The target is ribosome maturation factor RimP from a Marinimicrobia bacterium, a protein that helps assemble the small ribosomal subunit. Its site consists of a β-strand, the helix beside it and the adjoining loops. All structures and binding effects described here come from computation, and none has been measured.

Target sequence: MDRINNIIAEIMPKDLVLIDLEQDKSSIRIIVDSVKSVDLDTTAYIAKKIRNSESLNKYLPEDFQLEVSSPGIDSPLTHPFQYKKNIGRQLKIKESSTSNKIKAKLTQVIEDGIVVIDNKGKTIKFKFDEIESATIITVF

Starting minibinder, 63 residues: MERYRVRINWKKGSKDWEWIIYLIFDNGELVEIARFDKDPEDLSDEELKEAIKEYKEKYLKRR

Computed backbone of the complex, before any changes:
């Protein structure tokens, strides 16, 4: 929560969401997502805008590395639109109150949560605030 | 769904640039698909699209 985060957030086009920002002494790594597909053109364009930001450059060291990335397989889902994009996928869900981890197929996104089906065929509803984290499971 | 990572390395006040574009596979593997050594302001949208096209031709043949 520093000036760099604020500058990068202001650079984001309206239809892109800054999902995560990690920074250290000489690097920034961001993850961006959108209701639309985030392709290479979009990813490279954002990297270009960040690199060319004069207001950001005054806070950057002499040698610097910037990475801009779409979400990877291990990136938690943190917005309702991200769940919507992944209906039909298996999720690993960690519950806030119990810290239990369950594996279930995402079937529906509703106003305040999601509906999943576990491996026994049981339908379970989770409110978003009942989910500590949810990640996509790759099925082999 | 194809996922990408763009890395830019630079020195302030230098024209030594390194743009690296990676494709991210579902298993977490990163594959470098393009590299440029020019100022980001000088890299056109057309050059970027051409590099994507060239990568797909090369990468699909290797797999």
């Amino acid at each position: 929560m520093d000036r760099i985060n604020n500058i990068i957030a202001e650079i984001m086009p309206k239809d892109l969401v800054l999902i995560d920002l990690e920074q250290d002494k000489s690097s920034i790594r961001i993850i961006v997502d959108s209701v639309k597909s985030v392709d290479l053109d979009t990813t490279a364009y954002i990297a270009k805008k960040i690199r060319n930001s004069e207001s950001l450059n005054k806070y950057l060291p002499e040698d610097f590395q910037l990475e801009v990335s779409s979400p990877g397989i291990d990136s938690p889902l943190t917005h309702p639109f991200q769940y919507k994009k992944n209906i039909g996928r298996q999720l690993k869900i960690k519950e806030s109150s119990t810290s239990n981890k369950i594996k279930a197929k995402l079937t529906q996104v509703i106003e305040d949560g999601i509906v999943v089906i576990d491996n026994k065929g049981k339908t379970i509803k989770f409110k978003f605030d009942e989910i500590e984290s949810a990640t996509i499971i790759t099925v082999f | 769904m194809e996922r990408y990572r763009v890395r830019i390395n630079w020195k302030k006040g230098s024209k030594d640039w390194e743009w690296i574009i990676y494709l991210i596979f579902d298993n977490g593997e990163l594959v470098e698909i393009a590299r440029f050594d020019k100022d980001p302001e000088d890299l056109s949208d057309e050059e970027l699209k051409e590099a994507i096209k060239e990568y797909k031709e090369k990468y699909l043949k290797r797999r």

The binder's first strand pairs with the target's strand around Leu66 and Val68, while its other strands and its helix face the target's helix, from Leu40 to Asn52. Mutations are always in the binder, and each mutant is built on the incumbent, the best design so far.

## Mutant 1

Arg5 to Tyr in the first strand, with Lys12 to Pro in the following loop, scores below the starting design. Arg5 lies against target Glu67 and Ser69, and Lys12 makes a backbone hydrogen bond with target Glu62. Tyrosine removes a charge and proline a backbone NH, but the mutant has no reliable pose to show which matters.

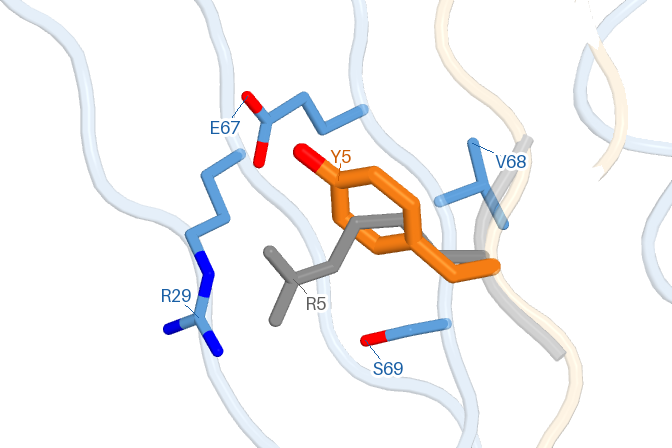
Arg5 to Tyr near target Glu67 and Ser69, with the old side chain gray, the new one orange and target residues blue. Each close-up shows one of several predicted models, with close polar atoms joined by dashes; some don't hold up in repeat predictions, and the text doesn't count them.

## Mutant 2

Arg3 to Lys and Ile8 to Lys, both in the first strand, are predicted to be very damaging. Arg3 hydrogen-bonds to the backbone of target Pro71, and Ile8 rests on target Ala47. The mutant cannot be placed with confidence; a charge against that nonpolar spot is one plausible cause.

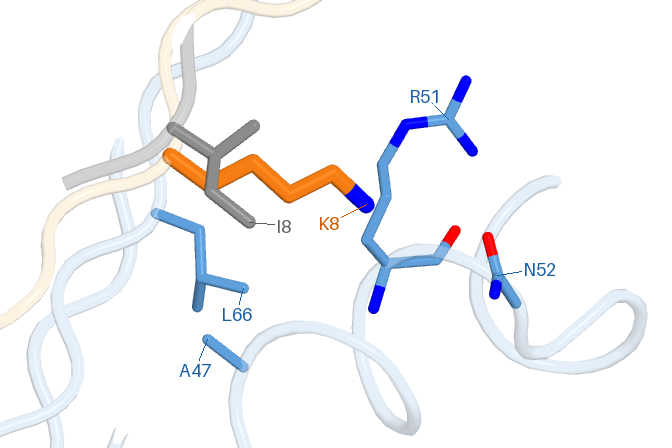
Ile8 to Lys, overlaid on the earlier pose, near target Ala47, Arg51 and Leu66.

## Mutant 3

Trp10 to Tyr in the first strand, with Glu41 to Lys in a loop, scores far above the incumbent and replaces it. Trp10 lies among target Arg51, Leu60, Phe64 and Leu66, whereas the smaller tyrosine touches Asp63. Glu41 only grazes target Asn52, while Lys41 hydrogen-bonds to it through the backbone. Binder Ile8 also gains contact with target Arg51. Reduced crowding or the added positive charge may help, but neither mutation is tested alone.

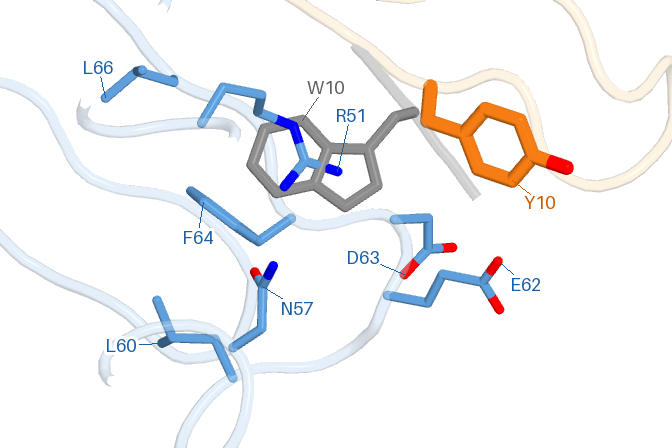
Trp10 to Tyr near target Arg51, Asp63, Phe64 and Leu66.

## Mutant 4

Asn9 to Leu in the first strand and Asn27 to Met in a loop give a design far inferior by the score. Leu9 keeps the contact with target Gln65, and Met27 settles against target Thr138 and Phe140, where asparagine made little contact. The contacts leave the drop unexplained, though both positions lose a hydrogen-bonding amide.

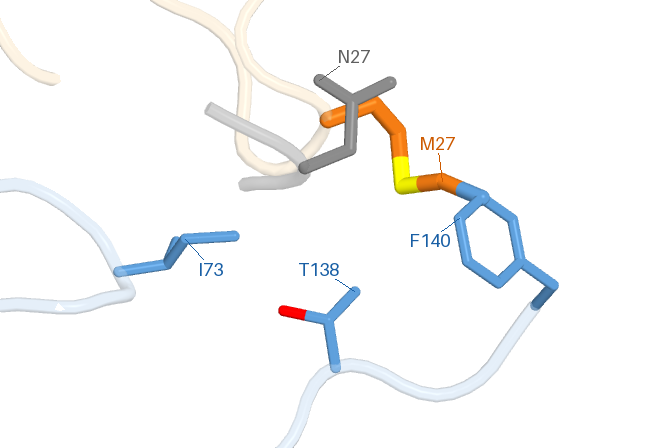
Asn27 to Met near target Ile73, Thr138 and Phe140.

## Mutant 5

Met1 to Arg at the N-terminus, with Val6 to Lys in the first strand, scores far below the incumbent. Met1 touches target Lys85, and Val6 nestles against target Thr43, Ala44 and Ala47. No dependable pose emerges. Arginine may be repelled by Lys85, and a long, charged lysine probably fits valine's snug site poorly.

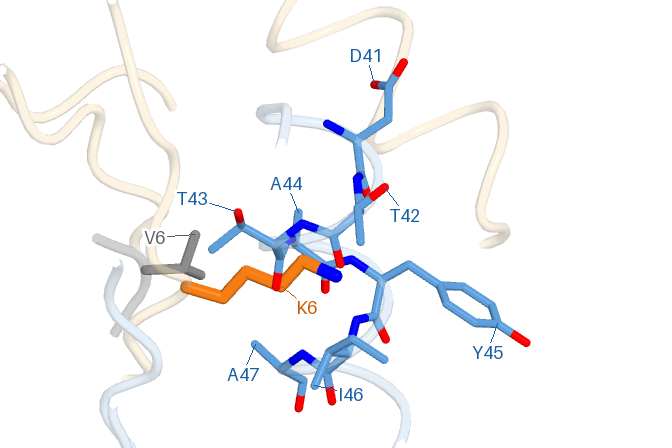
Val6 to Lys, overlaid on the earlier pose, near target Thr43, Ala44 and Ala47.

## Mutant 6

The pair Ile8 to Met and Asp26 to Glu, the latter in a loop, is predicted to be strongly damaging. Met8 keeps the backbone pairing with target Leu66 but trades contact with Arg51 for Lys48. Glu26 loses the backbone hydrogen bond that Asp26 makes to target Thr138. Either change could be responsible.

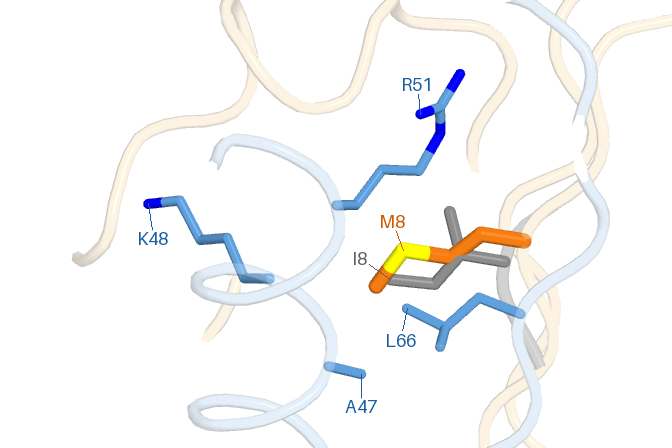
Ile8 to Met near target Ala47, Lys48 and Arg51.

## Mutant 7

With Asp26 to Glu and Pro40 to Ile, both in loops, the design scores far below the incumbent. Glu26 holds no lasting contact with the target, while Ile40 preserves proline's contacts with target Arg51 and Asn52. The lost bond to target Thr138 may matter, as may the loss of proline's rigidity.

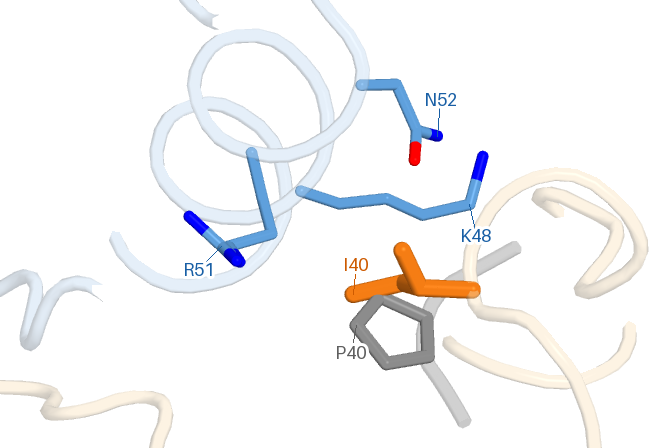
Pro40 to Ile near target Arg51 and Asn52.

## Mutant 8

Lys41 to Ala in a loop and Leu48 to Asn in the helix are together far inferior by the score. Ala41 loses the hydrogen bond to target Asn52. Leu48 covers target Ala44 and Lys48, whereas Asn48 only brushes the lysine. A short polar side chain is probably a poor substitute on this nonpolar patch.

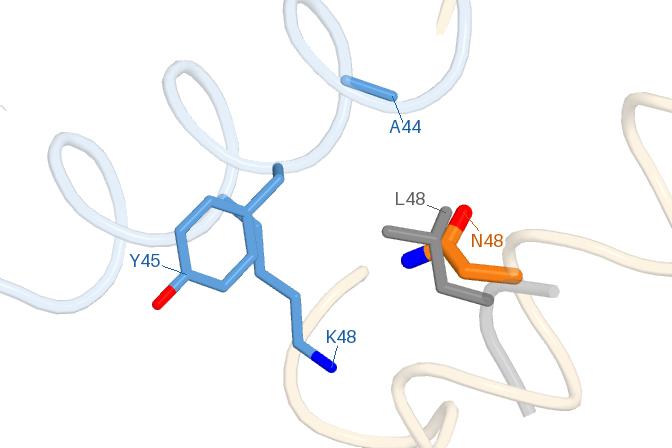
Leu48 to Asn near target Ala44, Tyr45 and Lys48.

## Mutant 9

Arg3 to Gln, with Ile52 to Leu in the helix, is predicted to be advantageous, and this mutant becomes the incumbent. Where arginine hydrogen-bonds to the backbone of target Pro71, glutamine bonds to that of Ser70 and lies against Pro71 and Gly72. Leu52 keeps isoleucine's contact with target Leu40. The shorter amide may fit the target's loop better, and leucine generally suits helices, so the credit cannot be assigned.

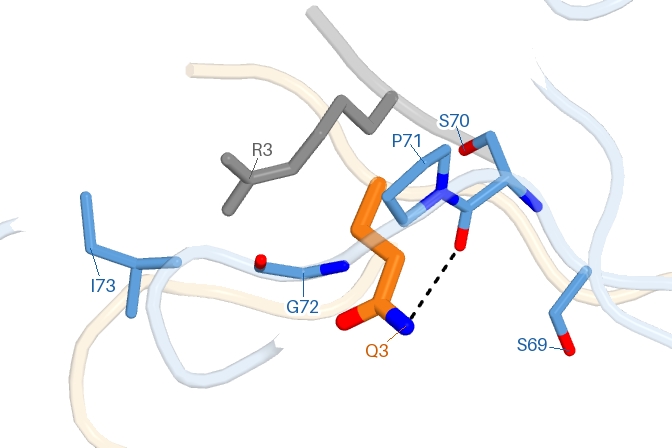
Arg3 to Gln near target Ser70, Pro71 and Gly72.

## Mutant 10

Ile8 to Met, with Lys49 to Gly in the helix, scores far below the new incumbent. Met8 retains isoleucine's contacts and adds target Lys48, while binder position 49 hardly reaches the target with either residue. The contacts offer no clear cause, although methionine is less suited to a strand and glycine can loosen a helix.

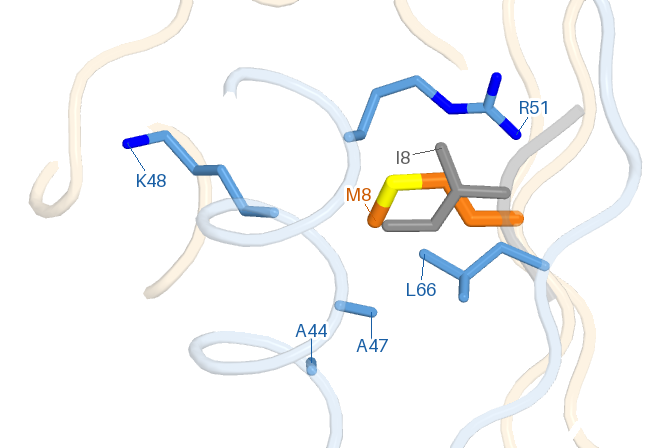
Ile8 to Met near target Ala47, Lys48, Arg51 and Leu66.

## Mutant 11

Tyr4 to Glu and Arg5 to His, neighbors in the first strand, are predicted to be severely damaging. Tyr4 lies across target Asp39, Leu40 and Thr43 and pairs with the backbone of Ser70; glutamate only skims this area, perhaps repelled by Asp39. His5 loses arginine's salt bridge to target Glu67.

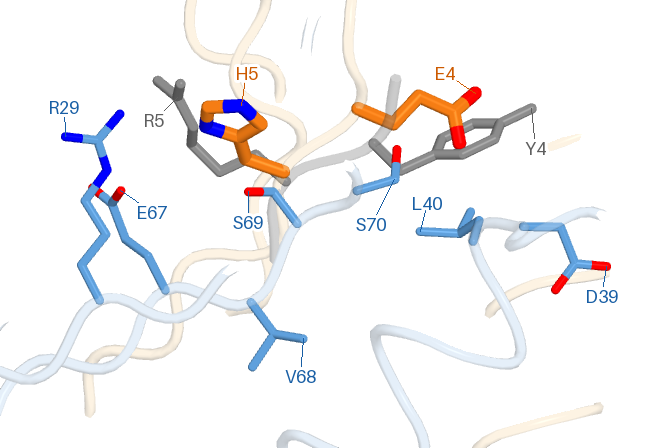
Tyr4 to Glu and Arg5 to His near target Asp39, Leu40, Glu67 and Ser70.

## Mutant 12

Lys12 to Arg with Lys49 to Gly is predicted to be tolerated, scoring about level with the incumbent, which stays. Lys12 touches target Asp63, and arginine adds salt bridges to Glu62 and Asp63, perhaps too exposed to be worth much. Gly49 remains at the fringe. Unless the two effects cancel, this points to Met8 as the problem in mutant 10.

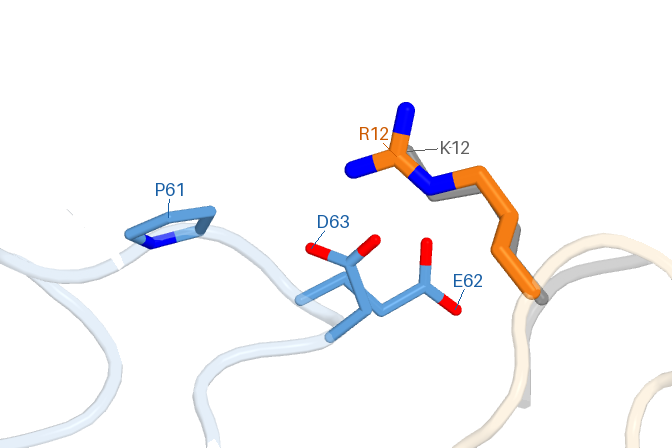
Lys12 to Arg near target Glu62 and Asp63.

## Mutant 13

Tyr4 to Asn with Asp26 to Trp is far inferior by the score. Asn4 keeps the pairing with target Ser70 and gains hydrogen bonds to Val38 and Thr43, but loses contact with Asp39. Trp26 adds target Thr138 to aspartate's contact with Ile73. The new contacts may fail to make up for tyrosine's broad ring, or tryptophan may disturb the binder's loop.

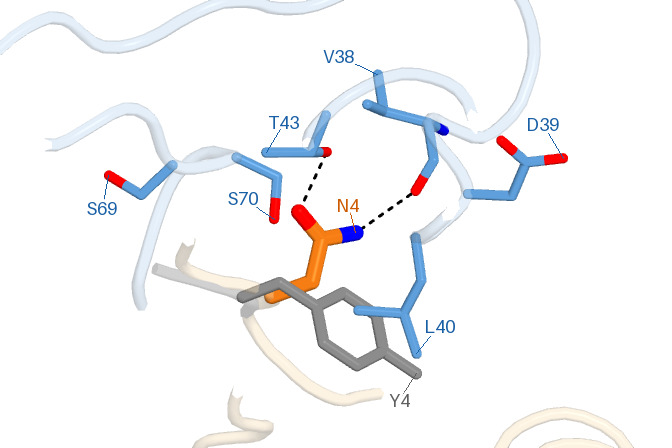
Tyr4 to Asn near target Val38, Leu40, Thr43 and Ser70.

## Mutant 14

Combining Ile8 to Met with Leu43 to Val, in a loop, scores far below the incumbent. Val43 retains the backbone hydrogen bond to target Lys48. Met8 touches more of the target but loses the backbone bond to Arg51, and binder Asn9 loses its bond to target Leu66, suggesting a disturbed strand.

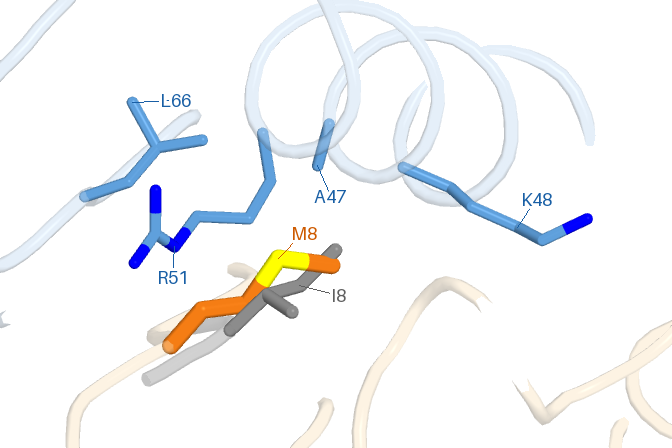
Ile8 to Met near target Lys48, Arg51 and Leu66.

## Mutant 15

Ile8 to Met with Lys12 to Arg is predicted to be highly damaging. Arg12 forms a salt bridge with target Asp63, while Met8 again gains target Lys48 and loses the bond to Arg51. Since Arg12 is tolerated in mutant 12, methionine is the likelier cause.

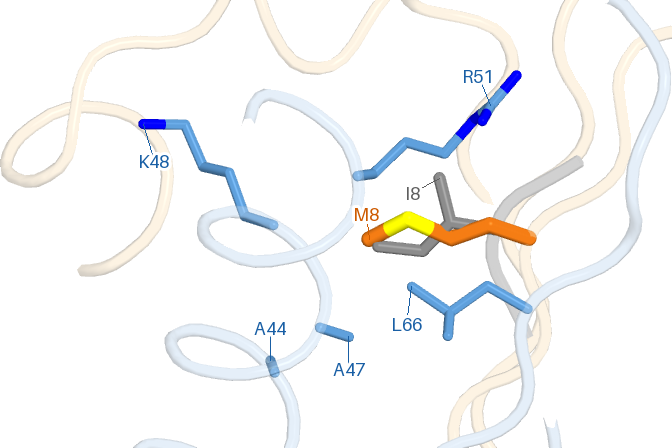
Ile8 to Met near target Ala44, Ala47, Lys48 and Arg51.

## Mutant 16

Ile8 to Met, with Lys61 to Ala in the helix, scores far below the incumbent. Neither residue at binder position 61 has a lasting target contact, and Met8 behaves as in mutant 14. Every Met8 mutant fares badly whatever its partner mutation, which suggests that this site prefers a compact, β-branched side chain.

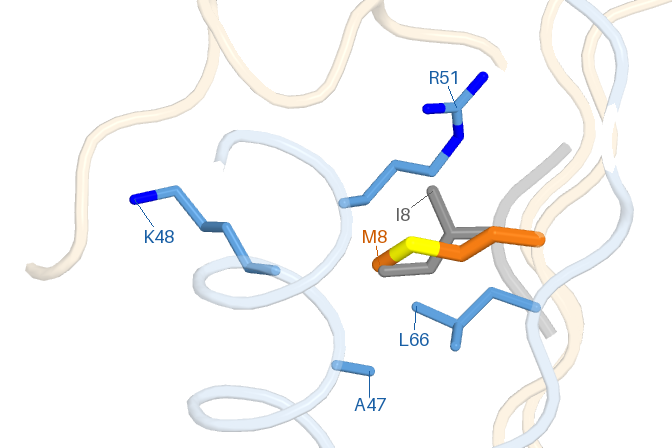
Ile8 to Met near target Ala47, Arg51 and Leu66.

## Mutant 17

Gln3 to Thr and Arg5 to Asn make the design far inferior by the score. Thr3 loses the hydrogen bond to target Ser70 and the contacts with Pro71 and Gly72. Asn5 touches target Ser69 but gives up the salt bridge to Glu67. Both side chains are probably too short, and asparagine also lacks the charge.

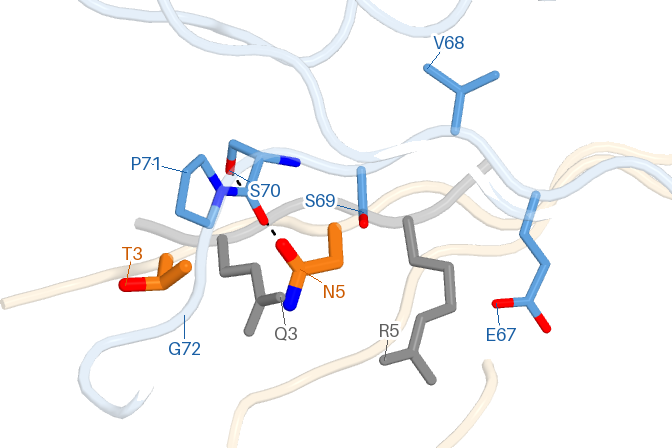
Gln3 to Thr and Arg5 to Asn near target Glu67, Ser69, Ser70 and Pro71.

## What the target wants

The best design is mutant 9, which carries Arg3 to Gln, Trp10 to Tyr, Glu41 to Lys and Ile52 to Leu. It scores far above the start, and its interface is predicted with confidence.

Final sequence: MEQYRVRINYKKGSKDWEWIIYLIFDNGELVEIARFDKDPKDLSDEELKEALKEYKEKYLKRR

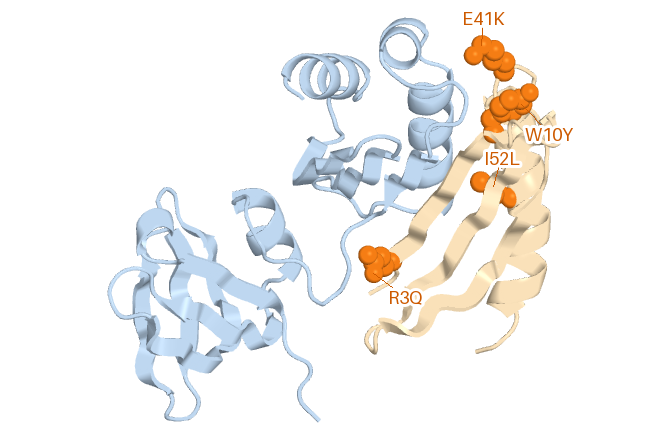
The final complex, with the target pale blue, the binder pale orange and side chains that differ from the start as orange spheres.

The predictions favor a binder strand paired with the backbone of target Leu66, Val68 and Ser70. On one face, it carries aromatic Tyr4 over target Leu40 and compact, nonpolar Val6 and Ile8 against the target's helix. On the other, Arg5 and Arg7 meet target Glu67. Gln3 and Tyr10 are favored at the strand's ends, with Lys41 near target Asn52 and nonpolar Leu48 and Leu52 over target Ala44 and Leu40.

Because all mutations come in pairs, individual preferences are inferred. The predictions disfavor methionine at binder position 8 most consistently. They also argue against lysine at 6 or 8, small polar residues at 4 or 48, and replacing Arg5 or Asp26. Additional contacts alone do not reliably improve predicted binding.